# Recognizing the Growth Inhibitor PemK with a Helical Minibinder

A loop phenylalanine stood out at one edge of the binding site on the growth inhibitor PemK from an unclassified Devosia. Beside it, strands and a leucine-rich helix formed a largely hydrophobic face that ran out into the C-terminal tail. The starting design, a 68-residue minibinder, laid two helices across this surface.

Target sequence: MKRGDIVTTAMQGDYGKPRPALIVQSDTFGETDSVMLLLITSTLERASLLRVDMAPSAANGLRKPSQVQIDRLMTTRRERIGPVVGTAGEQVMTEIDRQLLSFLSLEL

Starting binder sequence: MARRRLASMSEEEKEKIMEKVKERMKEIWAQYRAEREAAGEKISDAEYDAEFEDNLPFAFHLVFSILS

Computed backbone of the complex, before any changes:
Amino acid sequence: MKRGDIVTTAMQGDYGKPRPALIVQSDTFGETDSVMLLLITSTLERASLLRVDMAPSAANGLRKPSQVQIDRLMTTRRERIGPVVGTAGEQVMTEIDRQLLSFLSLEL
Amino acid sequence: MARRRLASMSEEEKEKIMEKVKERMKEIWAQYRAEREAAGEKISDAEYDAEFEDNLPFAFHLVFSILS
Repeated sequence: MKRGDIVTTAMQGDYGKPRPALIVQSDTFGETDSVMLLLITSTLERASLLRVDMAPSAANGLRKPSQVQIDRLMTTRRERIGPVVGTAGEQVMTEIDRQLLSFLSLEL
Repeated sequence: MARRRLASMSEEEKEKIMEKVKERMKEIWAQYRAEREAAGEKISDAEYDAEFEDNLPFAFHLVFSILS
């Protein structure tokens, strides 16, 4: 599992099926017990500054048009992370980096 | 400022970035707490503070890794 991987995860309080998530934690942070990620949803919002679009592809493993939720930045324990289903790709990760800095009040 | 490479930043510049991140995380965590309490969860100040402090280093590392 590495930065840019798309995984499934079981989130507390959701009671529903496992949700896709994007790993954003740096590969250089070492072996932490928890991992920082962003949740992915297929409940789409238009023209949102807190959403990054992802079209489904064989590479990313998503089945539906989806969005990465920039404002759902959280850690979860490694044992709650399911298998890697794909990768987001370089273009998506470049946009994620830009949006994360803006969201954390570090203007570009 | 936020577009500078990490290797070229002074310690003062890094401290300013960390302060901005910490203040933003306080806002984000307060919103999460309000959502959880509205859903009926009872969260003590001690539990809230511990969760915030546990997550803050991950946020710092994320930001500085993006800047590096």

All structures and effects described here came from computation, and none was measured in an experiment. Each variant was made from the best design so far, the baseline, and compared with it. Mutated positions always belong to the binder.

## Helix 2 and the hydrophobic face

The first variant combined F to I at position 58 with V to P at position 63, both in helix 2. F58 had spread across target Q25, F29, T32, S34, M36 and T75, while V63 had rested on target L106. Computed binding went down sharply, and the pair was discarded. No reliable pose emerged. Proline lacks the amide hydrogen needed within a helix, and isoleucine covers less surface than a ring, so either could have been responsible.

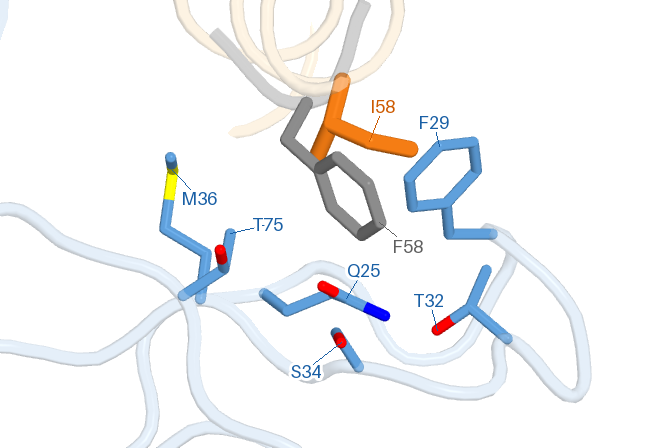
F to I at position 58, overlaid on the earlier pose near target F29, S34 and M36, with the old side chain gray, the new one orange and target residues blue. Dashes in these pictures mark polar contacts in a single prediction; the description keeps to bonds found in a majority of the models.

Next came I to V at position 66, where isoleucine had lain against D97, L100 and L101 of the target's helix. This variant was predicted to bind far more weakly and was dropped. It could not be placed with confidence. Valine is just one carbon smaller, which suggested that the full reach of isoleucine was needed here.

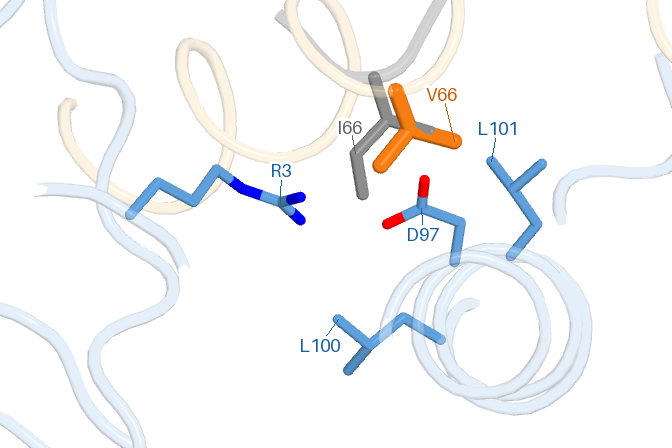
I to V at position 66, beside target D97, L100 and L101.

Another variant paired A to V at position 59 with H to P at position 61. A59 had only grazed target M36, and H61 had leaned on target F29. The predicted effect was negative, so the baseline stood. The pose was again uncertain. Proline might have distorted helix 2, though its effect could not be separated from that of valine.

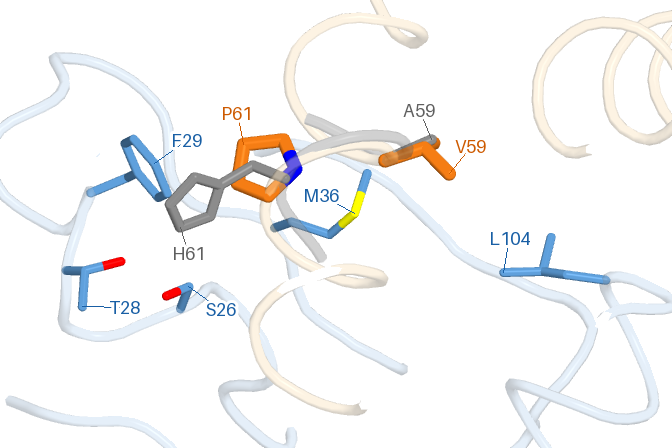
H to P at position 61 and A to V at position 59, near target F29, M36 and L104.

## The flanks of helix 2

A to R at position 2 was tested with S to F at position 65. A2, in the N-terminal loop, had made no lasting contact, and S65 had just brushed target S26. Computed binding went up, and both mutations entered the baseline. F65 lay against target R3 and S26, while binder R2 stayed free. Binder K20 also reached target S105, and V63 left target L106. A ring covering the arginine side chain was a plausible source of the gain, although neither mutation was tested alone.

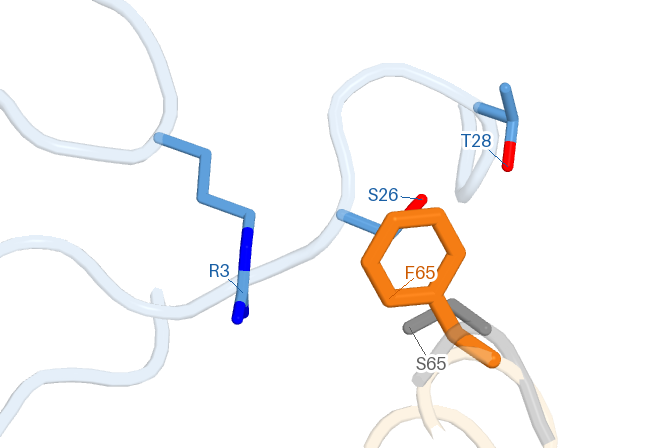
S to F at position 65, with target R3, S26 and T28.

A to V at position 59 then returned by itself, replacing the alanine that skimmed target M36. Predicted binding was essentially unchanged, and alanine was retained. Valine met target M36 and L104, and binder Y32 gained hydrogen bonds to the backbone of target D71 and L73. However, contacts with target M74, T75 and S105 lapsed elsewhere, perhaps offsetting the gains. This tolerance made proline the likelier problem in the earlier pair.

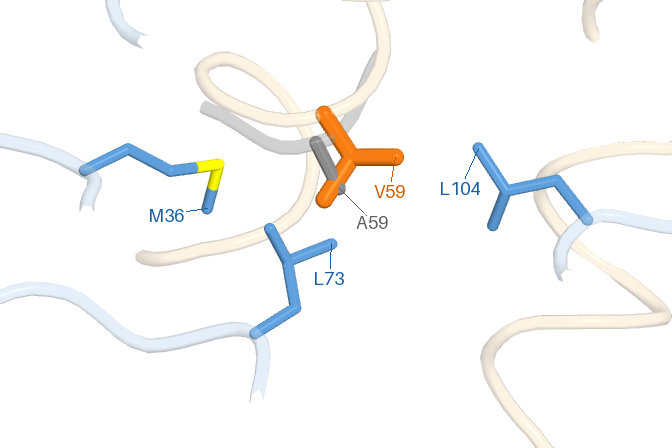
A to V at position 59, among target M36, L73 and L104.

H to L at position 61 replaced the imidazole that had rested on target F29. The mutation was expected to hurt badly and was not kept. Leucine still touched F29, and only modest rearrangements occurred elsewhere, so the contacts did not explain the size of the loss. A flat, partly polar ring may have suited this edge better than an aliphatic group.

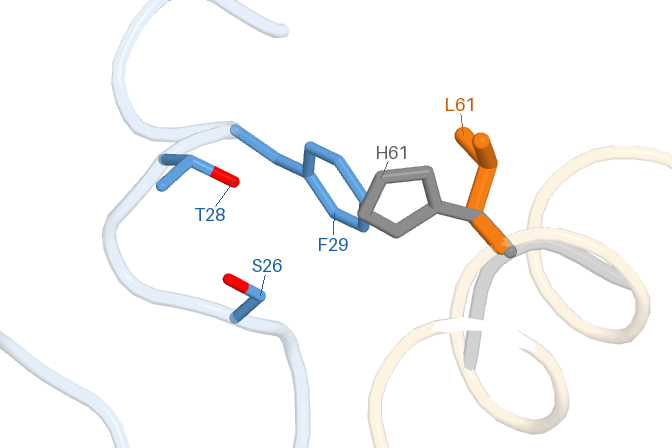
H to L at position 61, next to target S26, T28 and F29.

F to Y at position 65 added a hydroxyl to the ring covering target R3 and S26. The variant was predicted to bind more weakly, and phenylalanine stayed. Tyrosine kept the same partners, while contacts shifted around binder K20, V21 and Y32. The hydroxyl formed no evident hydrogen bond with the target and may have been costly to shield from water.

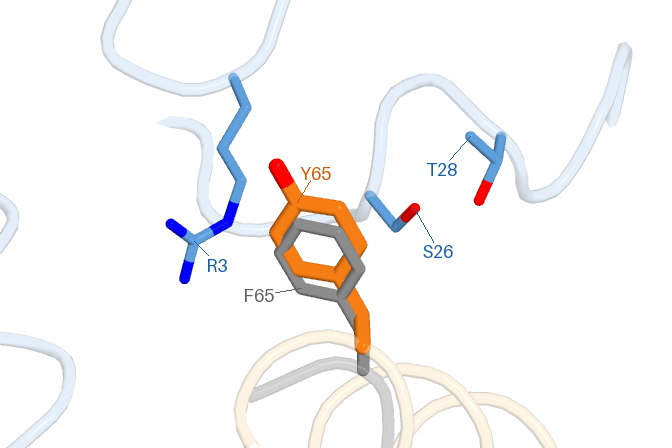
F to Y at position 65, with target R3, S26 and T28.

## The N-terminal loop and the middle of helix 2

R to V at position 3 came together with D to L at position 54. Neither the loop arginine nor the helix 2 aspartate had held a steady target contact in this baseline. The predicted effect was positive, and both were carried forward. V3 settled against target L108 and made a main-chain hydrogen bond with target E107. Binder M1 bonded similarly to target S105 and E107 and touched L106, whereas L54 merely grazed target T75. Binder K20 and R24 gave up some packing. Strand-like pairing with the target's tail, which valine suits, probably contributed, but the mutations were not separated.

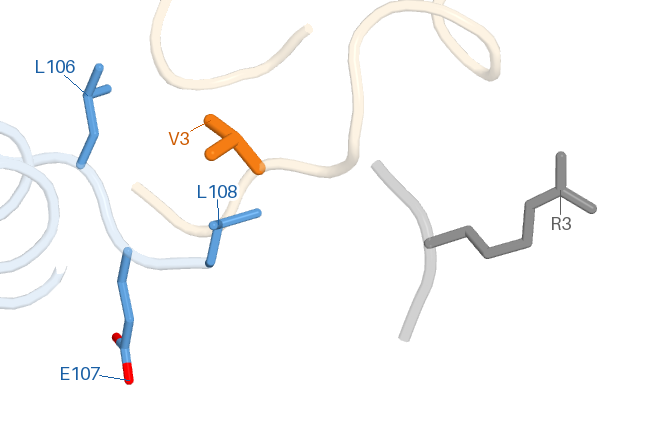
R to V at position 3, with the old binder overlaid on the new pose beside target L106, E107 and L108.

L to N at position 62 changed a helix 2 residue that had sat among target V24, M36, L73 and L100. Computed binding fell steeply, and leucine remained. No dependable pose was found. Asparagine is similar in size, but its amide would probably have lacked hydrogen-bond partners in such nonpolar surroundings.

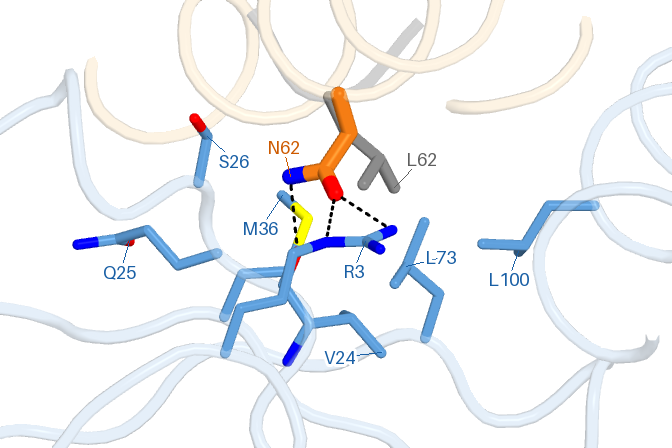
L to N at position 62, amid target V24, M36, L73 and L100.

## Helix 1 and the rim of the site

K to H at position 20 altered a helix 1 residue that had lain against target L106. The mutation was expected to help, and it joined the baseline. Histidine hydrogen-bonded to the backbone of target L104 and S105 and rested on S105 and L106. Binder R24 gained a hydrogen bond to S105, although L62 drew away from target L100. The compact imidazole seemed better placed than a flexible lysine to satisfy the backbone where the target's helix ended.

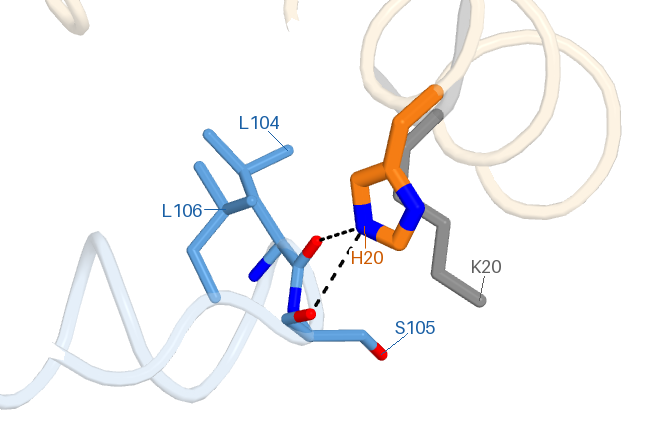
K to H at position 20, beside target L104, S105 and L106.

E to D at position 19 was combined with H to P at position 61. E19 in helix 1 had no stable target partner, while H61 had bordered target F29. Computed binding went down, and neither mutation was adopted. D19 stayed clear of the target and P61 still reached F29. Binder L62 regained target L100, but Y32 lost target M74. Both substitutions are less favorable in helices, and the earlier loss with leucine at position 61 also made the removal of histidine a suspect.

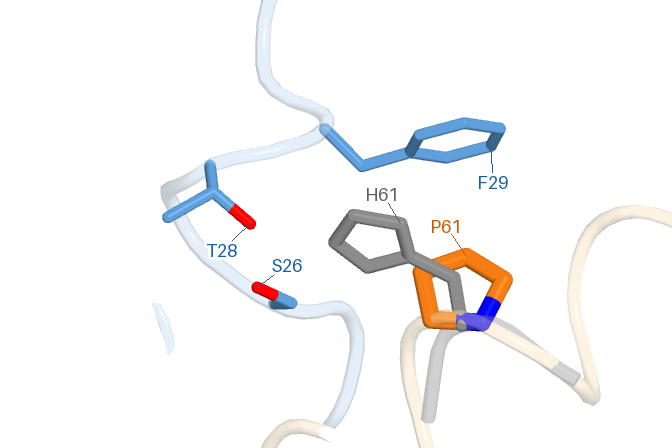
H to P at position 61, near target S26, T28 and F29.

Helix 1 next received R to Y at position 24 and E to Y at position 35. R24 had hydrogen-bonded to target S105 and the F103 backbone while lying on L104, and E35 had formed a salt bridge with target R72. The predicted effect was strongly negative, leaving the baseline as it was. The complex had no trustworthy pose. Tyrosine could supply neither arginine's array of donors nor glutamate's charge, but which loss mattered more was unresolved.

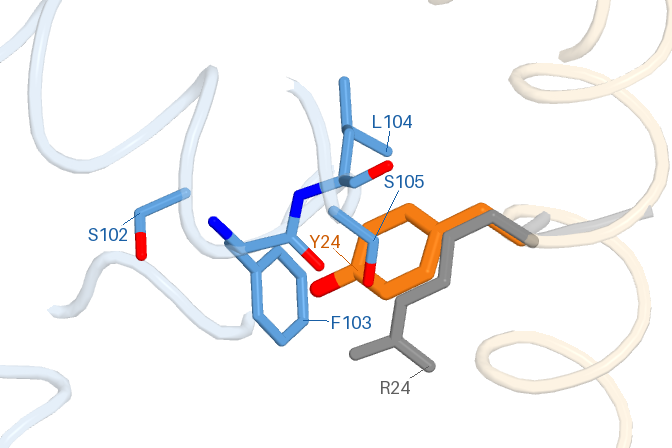
R to Y at position 24, overlaid on the earlier pose near target F103, L104 and S105.

## The surface around target M36

F to L at position 58 replaced the ring that had spanned target Q25, F29, T32, S34, M36 and T75. The predicted effect was roughly neutral, and phenylalanine was kept. Leucine reached only F29 and S34, and hydrogen bonds from binder R24 and N55 were lost. Meanwhile binder M25, W29 and V3 picked up target L73, M36 and L106, respectively. This repacking may have compensated, and an aromatic ring did not appear essential at position 58.

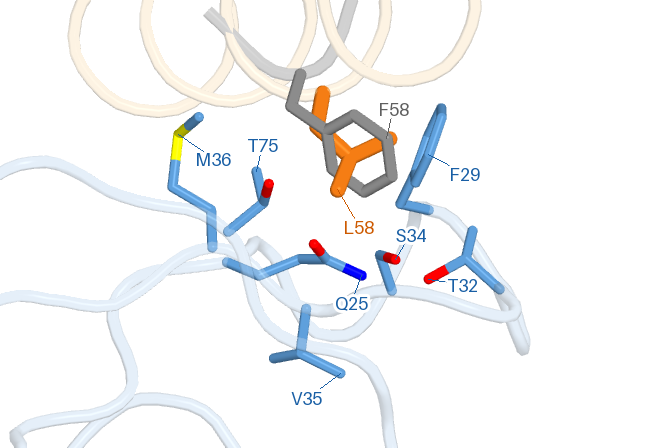
F to L at position 58, facing target F29, S34, M36 and T75.

P to Q at position 57 accompanied L to F at position 62. P57 had been in slight contact with target F29, and L62 had rested on target M36. This variant was predicted to bind much more weakly and was set aside. Q57 held no contact, and F62 lay against target D97 and L100 instead of M36. Binder W29 gained target L73, but R24, Y32 and N55 each lost an interaction. The larger ring may have shifted the helix, although removing proline could also have changed its shape.

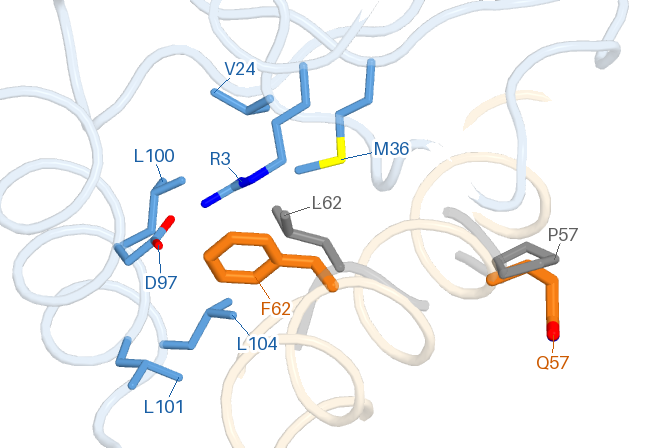
L to F at position 62 and P to Q at position 57, with target V24, M36, D97 and L100.

## The target's C-terminal tail

V to F at position 3 enlarged the residue that had touched target L108 and paired with the E107 backbone. Computed binding dropped greatly, so valine stayed. F3 made no steady contact, and binder M1 lost its main-chain bond to target S105. The ring was probably too bulky to let the two chain ends lie closely together.

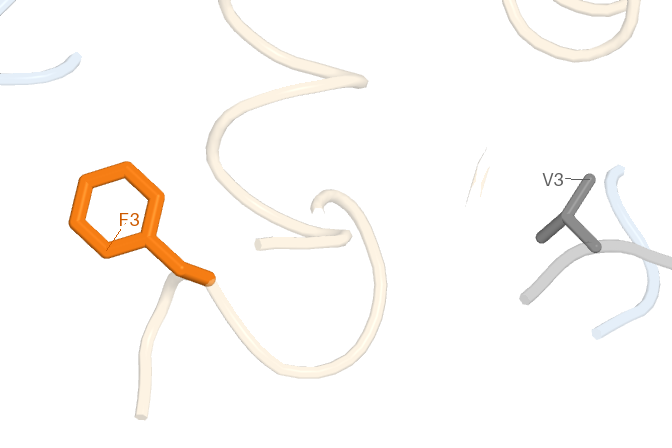
V to F at position 3, with the old binder overlaid on the new pose and no target residue near enough to draw.

V to L at position 3 was tried with R to S at position 5. Both original residues had contacted target L108, and V3 had also bonded to the E107 backbone. The pair was expected to hurt and was not retained. Leucine preserved that bond and lay along target L106, E107 and L108, but S5 lost touch with the target. Binder L62 regained target L100, while R24 lost its bond to target S105 and L67 left target L101. The shorter side chain at position 5 or a poorer fit of leucine could have explained the decline.

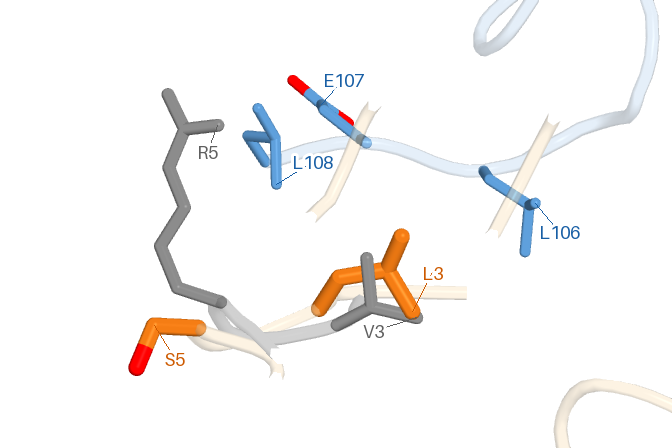
V to L at position 3 and R to S at position 5, along target L106, E107 and L108.

H to D at position 20 was paired with H to M at position 61. H20 had bonded to the backbone of target L104 and S105 and touched L106, while H61 had lain on target F29. The predicted effect was severely negative, and both histidines were kept. D20 scarcely reached L104 and S105, whereas M61 still met F29. Binder M1 and V3 lost their main-chain bonds to the tail, despite added packing by R24, L62 and V63. A carboxylate cannot donate hydrogen bonds to backbone carbonyls, which might have loosened this region, but methionine may have shared the blame.

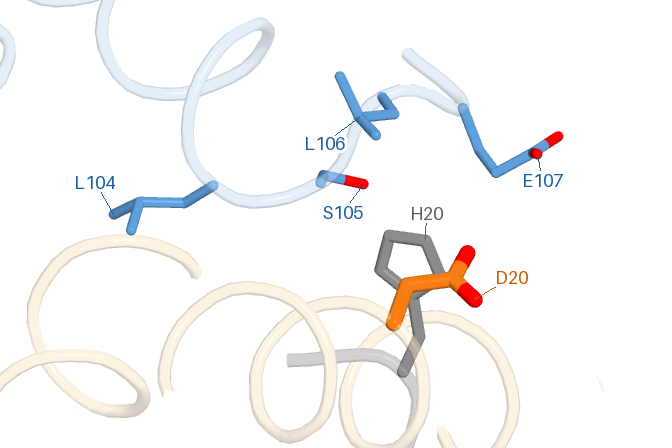
H to D at position 20, beside target L104, S105, L106 and E107.

## The assembled interface

The best design carried R2, V3, H20, L54 and F65. It had a confidently modelled interface, in which binder R2 formed a salt bridge with target E107, and was predicted to bind far more tightly than the starting design.

Final binder sequence: MRVRRLASMSEEEKEKIMEHVKERMKEIWAQYRAEREAAGEKISDAEYDAEFELNLPFAFHLVFFILS

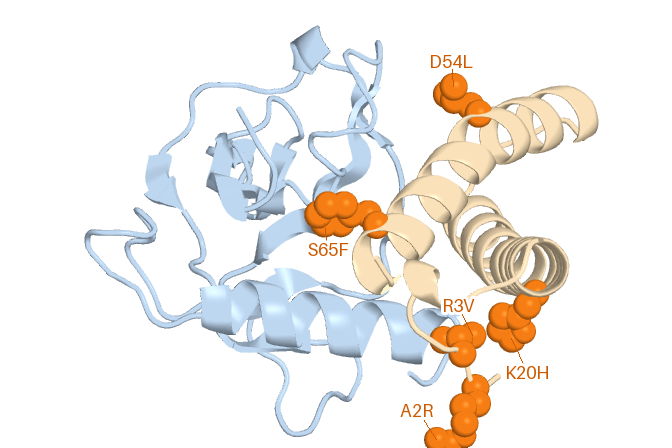
The final complex, with the target pale blue, the binder pale orange and side chains differing from the start shown as orange spheres.

On helix 2, the predictions favored closely fitted nonpolar side chains: leucine at position 62 against target M36, isoleucine at 66 against target L100 and L101, and phenylalanine at 65 over target R3 and S26. Position 58 accepted phenylalanine or leucine, and position 59 alanine or valine. Histidine was preferred at 61, beside target F29.

Around the rim, they favored hydrogen-bond donors for the target's backbone, notably histidine at position 20, together with a compact valine at 3 that let the binder's N-terminus pair with the tail. R24 and E35 were best left in place, though they were only changed together.

The modelled results argued against asparagine at position 62, valine at 66, leucine at 61, tyrosine at 65 and a bulky ring at 3. With less certainty, since other mutations accompanied them, they also disfavored new prolines within helix 2, phenylalanine at 62 and a negative charge at 20.